The surface that the binder covers is made of several helices and their neighbouring loops on a phage tail assembly chaperone from Burkholderiaceae. The binder is a helical miniprotein of 64 residues. Every structure and effect described here comes from computer prediction, not from measurement.

Target sequence: MLNRSQIFATNDLKSEVVEVPEWGGQVKVTVMTGLARDAFQKTNSDAPRAVSFFEGTLIVATVVGDDDQPLFTEDDIPLLQQRSADVVSRLARVAMRLNGLGVKATEDAEKNSEAAPSGSSGSDSPAS

Starting binder sequence: MEEEVRRLVLGMPEEDKEELRRFARREIMFVYGVDLPLTVEEILNEMPPEVVLAAYKYVVYVRR

Co-folded model of the target and the binder:
Amino acid sequence: MLNRSQIFATNDLKSEVVEVPEWGGQVKVTVMTGLARDAFQKTNSDAPRAVSFFEGTLIVATVVGDDDQPLFTEDDIPLLQQRSADVVSRLARVAMRLNGLGVKATEDAEKNSEAAPSGSSGSDSPAS
Amino acid sequence: MEEEVRRLVLGMPEEDKEELRRFARREIMFVYGVDLPLTVEEILNEMPPEVVLAAYKYVVYVRR
């Protein structure tokens, strides 16, 4: 049975180092903390519906340096929107993967999609 | 893998492409609470290729 000290001694934030030769080095992309997710959602709540802005908010929420501190703030989103769309999207895709996008869909596809299309349209969205 | 997924998606009928767009919009809303409609090209460029492949399989094999 875990205790409080054992729990808080762990690091449950998965991360991935990403090479960014266009920027001259590498950065680390992490799973969001609860606080980072809260801030990310607040920033996006009335935001423009633009891909570059969404990706900017992901980068602010997930990209850290060697010291595991955020590299960017919300004020940097317009600057990130001026950077290479390809580079920013590459980092954002890593952030999406680490932060749960598509996990359920991937699991459902593997369970249901072995060879041929199903003939039953009535089960196209099972609850579980 | 990314190039093959792109080829598969671009070859979809328009009806299936529209369903892929709805899937991506729902997934982003579900996971992030953000309403972000994407074009097919944006899906291919901006989402992880393994997620795009799963969405493709869902549209082609599960929903049909």
């Amino acid at each position: 049975m875990l205790n409080r000290s054992q729990i808080f001694a762990t690091n449950d934030l998965k991360s991935e180092v990403v090479e960014v030769p266009e920027w001259g080095g590498q950065v680390k992309v992490t799973v969001m903390t609860g606080l980072a997710r809260d801030a990310f959602q607040k920033t996006n709540s009335d935001a423009p519906r633009a891909v570059s802005f969404f990706e900017g908010t992901l980068i602010v929420a997930t990209v850290v340096g060697d010291d595991d501190q955020p590299l960017f703030t919300e004020d940097d989103i317009p600057l990130l929107q001026q950077r290479s769309a390809d580079v920013v999207s590459r980092l954002a895709r890593v952030a999406m993967r680490l932060n749960g996008l598509g996990v359920k869909a991937t699991e459902d596809a593997e369970k249901n999609s072995e060879a041929a299309p199903s003939g039953s349209s009535g089960s196209d969205s099972p609850a579980s | 893998m990314e190039e093959e997924v792109r080829r598969l998606v671009l070859g979809m009928p328009e009806e299936d492409k529209e369903e892929l767009r709805r899937f991506a919009r729902r997934e982003i809303m579900f996971v992030y609470g953000v309403d972000l409609p994407l074009t097919v090209e944006e899906i291919l460029n901006e989402m992880p290729p393994e997620v795009v492949l799963a969405a493709y399989k869902y549209v082609v094999y599960v929903r049909r």

Each mutant is made from, and compared with, the best binder so far, called the template. Changes carry forward only when their mutant becomes the template.

If we swap E to V at position 42, does the binder hold onto the target any differently? Yes, it is predicted to lose some hold. The change removes a negative charge from the binder's third helix, but neither version can be placed reliably on the target, so contacts cannot explain the loss.

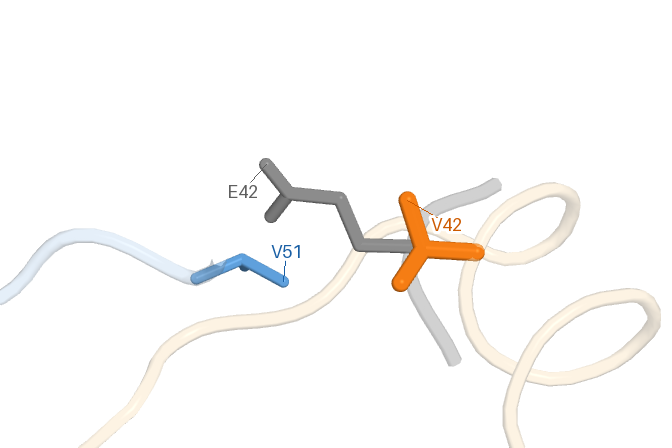
E to V at position 42 with target V51, showing the old side chain in gray, the new one in orange and the target in blue. Throughout, dashed lines are the polar contacts of just the one model drawn; some don't hold up in repeat predictions, and the text doesn't count them.

Is the mutant with E to D at position 2 a poorer binder than the template? No, it is computed to be about equivalent. This first-helix side chain gets shorter and keeps its charge, and the binder's placement remains uncertain.

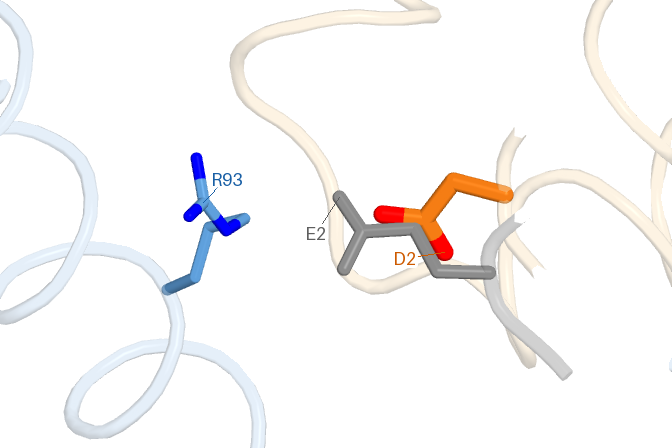
E to D at position 2, shown with target R93.

Would the mutant with Y to F at position 32 bind better or worse than the template? Far better, by prediction, and it becomes the template. The binder now has a well-defined placement, with F32, on its second helix, nestled among target M32, F40, F54, L58, M96, N99 and L101 and making a backbone hydrogen bond to target Q41. This pocket is mostly hydrophobic, so it probably welcomes an aromatic ring more readily without tyrosine's hydroxyl, which is costly to remove from water.

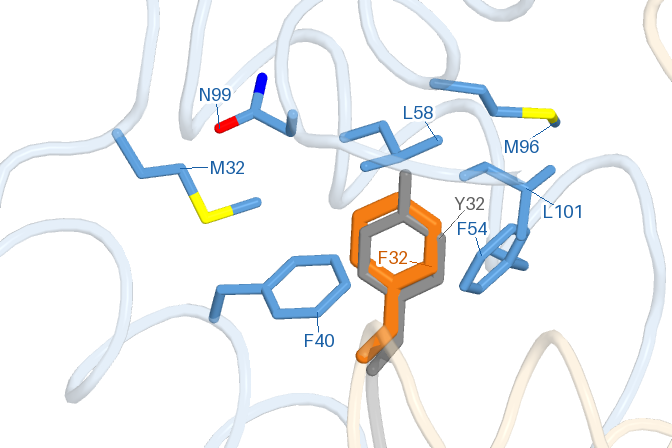
Y to F at position 32, among target M32, F40, F54, L58, M96, N99 and L101.

Could V to A at position 51 give the binder a tighter hold? Yes, the modelled hold is much tighter, and this mutant becomes the template. In the binder's fourth helix, valine rests against target G102, whereas alanine meets target L101, and binder P48 gains a contact with target R97. Losing valine's branch next to the backbone may let this helix form and settle more comfortably.

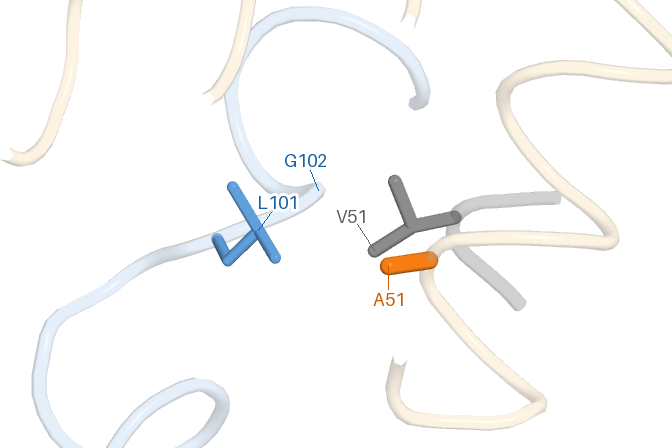
V to A at position 51, beside target L101 and G102.

Do F to Y at position 32 and D to N at position 35 together render the binder less effective? Yes, it is predicted to bind far less effectively, and its placement becomes uncertain. In the template, F32 fills the hydrophobic pocket and the loop residue D35 forms a salt bridge with target R49. The mutant restores the hydroxyl and removes the charge, and either could contribute.

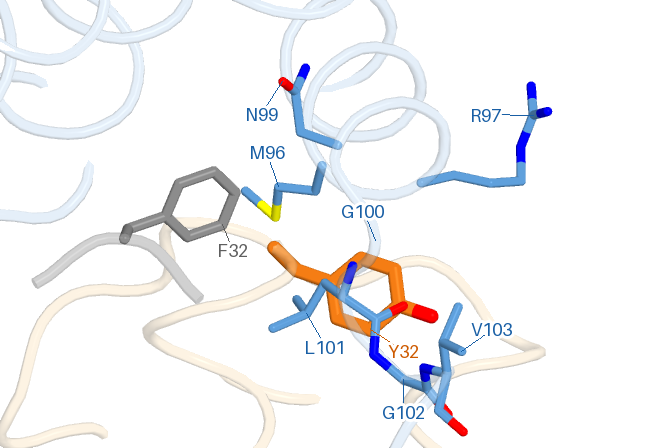
F to Y at position 32, laid onto the template's pose, with target M96, R97 and N99 through V103.

Does E to A at position 27 affect how the binder binds? It seems to: predicted binding weakens. Glutamate, on the second helix, only grazes target L101, G102, K104 and A105, and alanine lightly brushes target L101 and A109. The binder shifts, bringing its F23, F30 and A51 against target E110, A109 and G102 respectively. Glutamate may help set the binder's orientation, though its faint contacts do not show how.

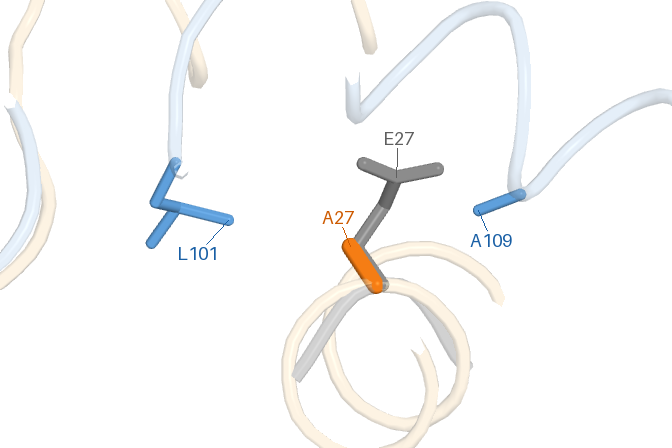
E to A at position 27, with the template laid onto the new pose beside target L101 and A109.

If we swap P to Q at position 48, does the binder hold on any differently? Yes, it loses much of its predicted hold. Proline, in the loop before the fourth helix, lies against target R93, M96 and R97. Glutamine keeps only the R97 contact, and binder A51 parts from target L101. Proline's compact, rigid ring plausibly both fits this surface and steadies the loop.

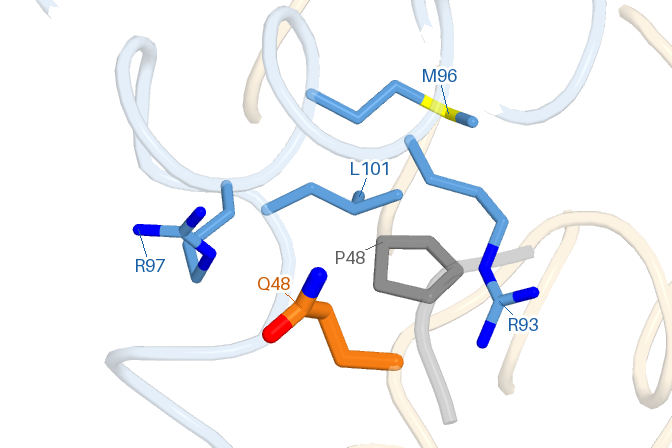
P to Q at position 48, with target R93, M96, R97 and L101.

Is the mutant with E to Y at position 46 a poorer binder than the template? Yes, it is computed to be far poorer. Glutamate, on the third helix, touches target V51 and hydrogen-bonds to target S89, though it sits near the like charge of target E55. Tyrosine keeps only the V51 contact, and binder A51 loses target L101. Relieving the repulsion apparently does not make up for a bulky ring and a lost hydrogen bond.

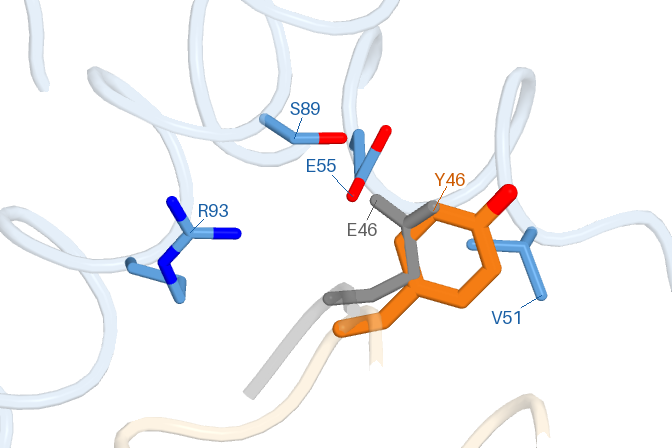
E to Y at position 46, with target V51, E55, S89 and R93.

Would the mutant with E to F at position 27 bind better or worse than the template? Far worse, by prediction. Glutamate's glancing contacts around the target's L101 loop give way to a binder with no reliable placement. A large hydrophobic ring may fit poorly here, but there are no new contacts to confirm it.

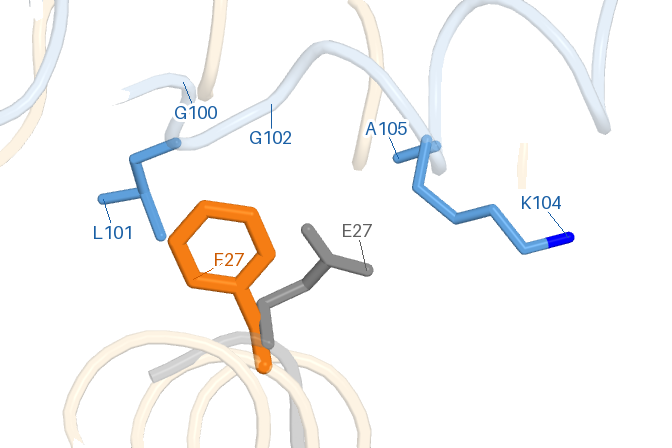
E to F at position 27, laid onto the template's pose, with target G100, L101, G102, K104 and A105.

Could V to S at position 34, with K to D at position 57, give a tighter hold? No, the modelled hold is much looser, and the binder's position is no longer clear. In the template, the loop residue V34 leans on target F40, N44 and F54, while K57, on the fourth helix, just reaches target A109. Losing hydrophobic cover beside the pocket is a plausible cause, but the charge reversal may also matter.

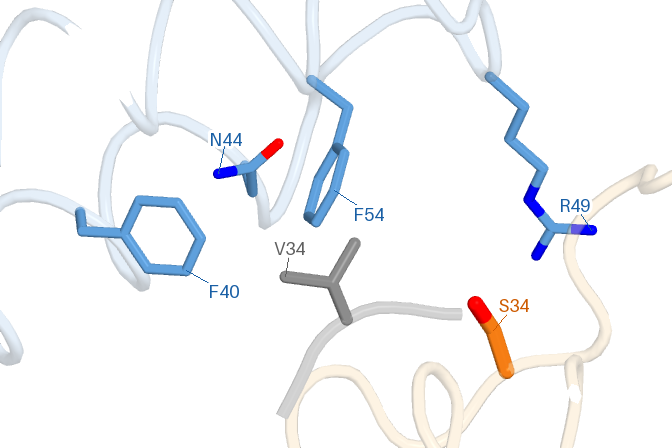
V to S at position 34, laid onto the template's pose, with target F40, N44, R49 and F54.

Does E to I at position 27 render the binder less effective? Yes, it is predicted to bind far less effectively. As with phenylalanine, the mutant cannot be placed with confidence. Since small, branched and aromatic replacements all do worse, glutamate's charge or polarity may be useful near target K104, although no salt bridge is seen.

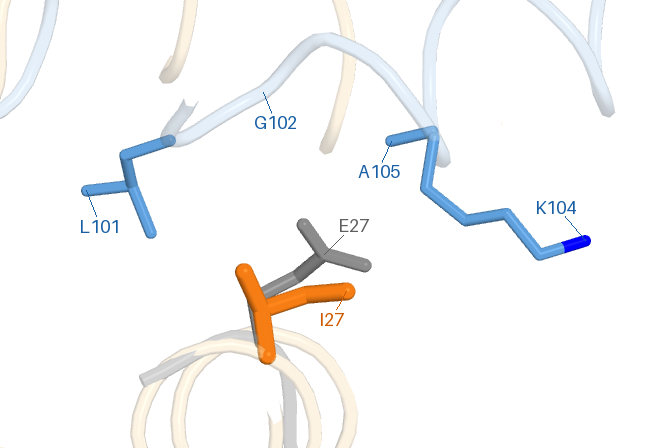
E to I at position 27, laid onto the template's pose, with target L101, G102, K104 and A105.

Does F to Y at position 32, on its own, affect binding? It seems to: computed binding weakens sharply. Tyrosine keeps its contacts with target F40, F54, M96 and L101 and the backbone bond to Q41, and it adds a hydrogen bond to the backbone of M96. However, it loses target M32, L58 and N99. The hydroxyl alone is enough for a large loss, probably because the new bond cannot repay a poorer fit.

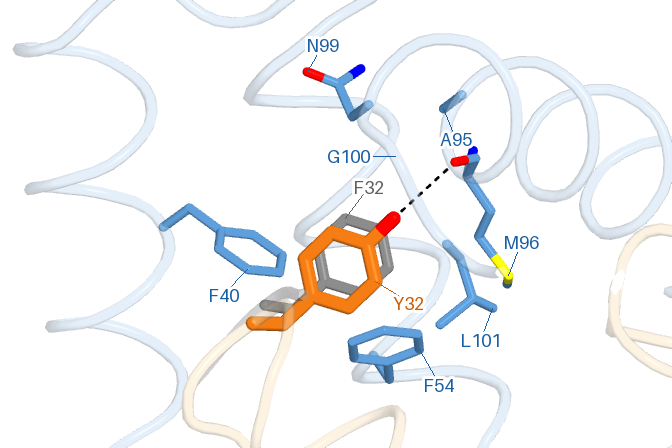
F to Y at position 32, among target F40, F54, A95, M96, N99, G100 and L101.

If we swap E to R at position 27 and M to F at position 47, does the binder hold on any differently? Yes, its predicted hold falls greatly. Arginine trades glutamate's light contacts for a hydrogen bond to the backbone of target G100, while loop position 47 touches target L101 with either side chain. Binder E2 gains a salt bridge with target R93, but binder A51 loses target L101. The blame cannot be assigned to either change alone.

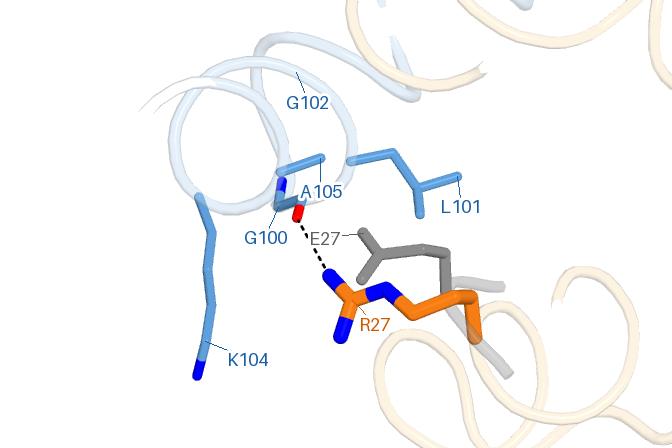
E to R at position 27, with target G100, L101, G102, K104 and A105.

Is the mutant with V to H at position 31 a poorer binder than the template? Yes, it is modelled as poorer. Both side chains, on the second helix, lie against target G100 and L101, and histidine adds a hydrogen bond to the G100 backbone. Next door, binder F32 loses touch with target M32, suggesting that the larger neighbour disturbs its seating in the pocket.

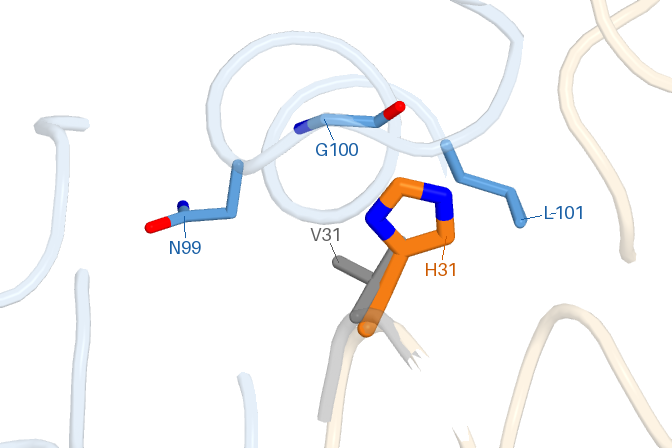
V to H at position 31, beside target N99, G100 and L101.

Would the mutant with P to Q at position 48 and A to H at position 51 bind better or worse? Worse than the template, by prediction. Glutamine keeps target R97 and hydrogen-bonds to the backbone of target R93, but gives up proline's broader packing. Histidine keeps target L101 and adds G102. Binder N45 loses its backbone bond to target R93, and binder M47 leaves target L101. The drop is smaller than with glutamine alone, so histidine may partly compensate in this setting.

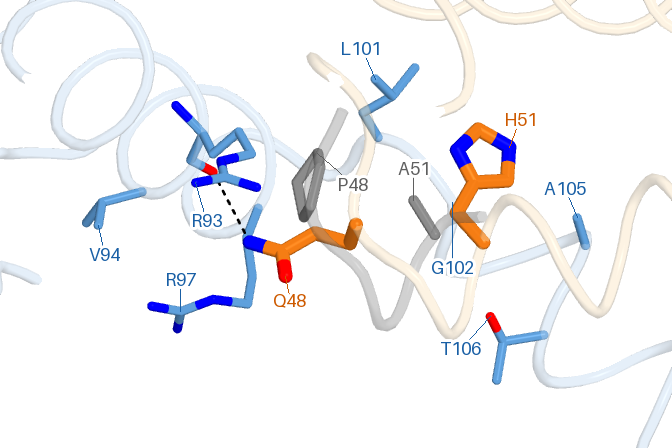
P to Q at position 48 and A to H at position 51, with target R93, V94, R97, L101, G102, A105 and T106.

Could V to I at position 34, with A to Q at position 54, give a tighter hold? No, the expected hold is looser. Isoleucine keeps valine's contacts and adds target Q41. On the fourth helix, alanine sits snugly against target A105 and T106, whereas glutamine only skims target G102, K104 and A105. Binder I28 and L36 also lose target F54 and R49 respectively, though binder E2 pairs with target R93. Extra bulk at either position may nudge the surfaces apart.

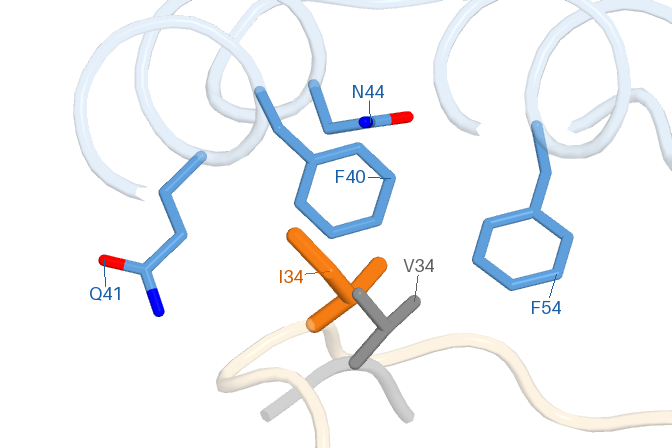
V to I at position 34, with target F40, Q41, N44 and F54.

Do P to S at position 13 and E to R at position 46 render the binder less effective? No, it is predicted to bind more effectively, and both changes enter the template. Arginine keeps the contact with target V51 and the hydrogen bond to target S89, while turning the repulsion from target E55 into a salt bridge. Binder L36 also gains target V51. Loop position 13 makes no lasting target contact in either form, so the charge pairing is the likelier explanation, though neither change is tested alone.

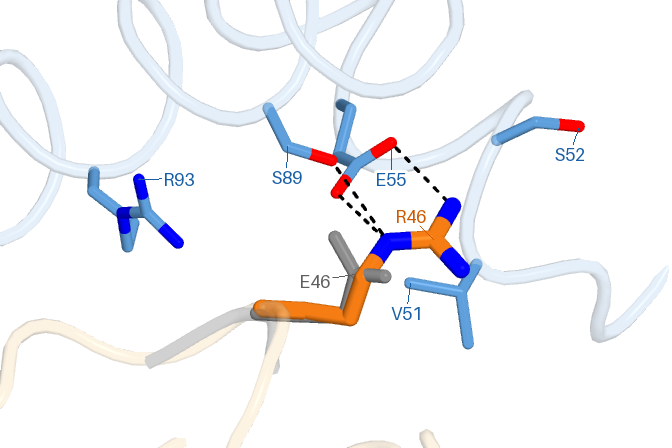
E to R at position 46, with target V51, S52, E55, S89 and R93.

Do E to D at position 2 and L to Y at position 36 affect binding? They seem to: predicted binding weakens. Aspartate loses glutamate's faint contact with target R93. In the binder's loop, tyrosine keeps leucine's contacts with target R49, V51 and F54 and adds hydrogen bonds to the backbone of target A50 and V51. Despite some gains nearby, binder I28 and F32 both lose target F54, which hints at a disturbed pocket, but the two changes cannot be separated.

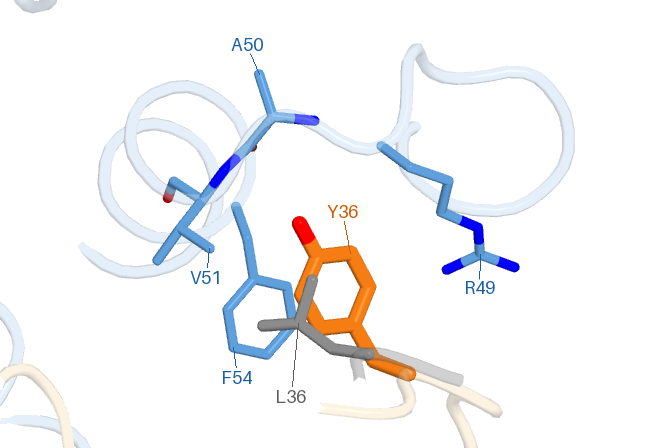
L to Y at position 36, with target R49, A50, V51 and F54.

Which design ranks best overall? It combines P to S at position 13, Y to F at position 32, E to R at position 46 and V to A at position 51. It is predicted to bind far better than the starting binder, with a confidently modelled interface.

Its sequence is: MEEEVRRLVLGMSEEDKEELRRFARREIMFVFGVDLPLTVEEILNRMPPEAVLAAYKYVVYVRR

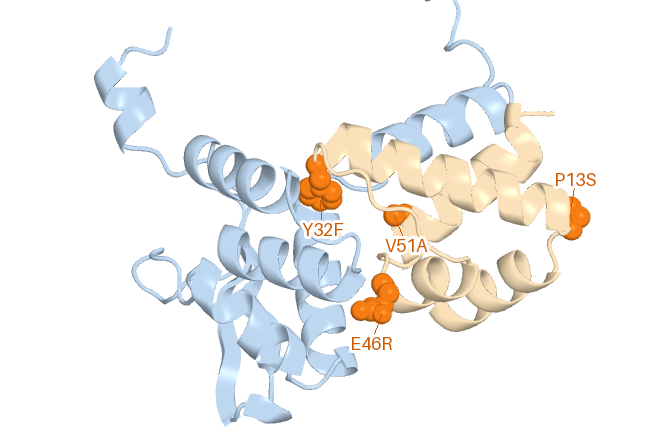
The whole final complex, with the target in pale blue, the binder in pale orange and the side chains that differ from the start as orange spheres.

What does this target want from a binder? The predictions favor phenylalanine at binder position 32, seated in the hydrophobic pocket around target F40, F54, M96 and L101 and flanked by the binder's aliphatic I28, V31, V34 and L36. Further along the binder, they favor proline at 48 against target R93, M96 and R97, alanine over valine at 51 against target L101, and probably alanine at 54 against target A105 and T106. The best-ranked design also matches charges, pairing binder R46 with target E55 and binder D35 with target R49, and it keeps glutamate at 27 despite that residue's sparse contacts.

The predictions argue against tyrosine at binder positions 32 and 46, histidine at 31, glutamine at 48 and nonpolar side chains at 27. They also caution against trading close packing for an extra hydrogen bond, since several mutants gain a bond to the target's backbone and still rank below their template.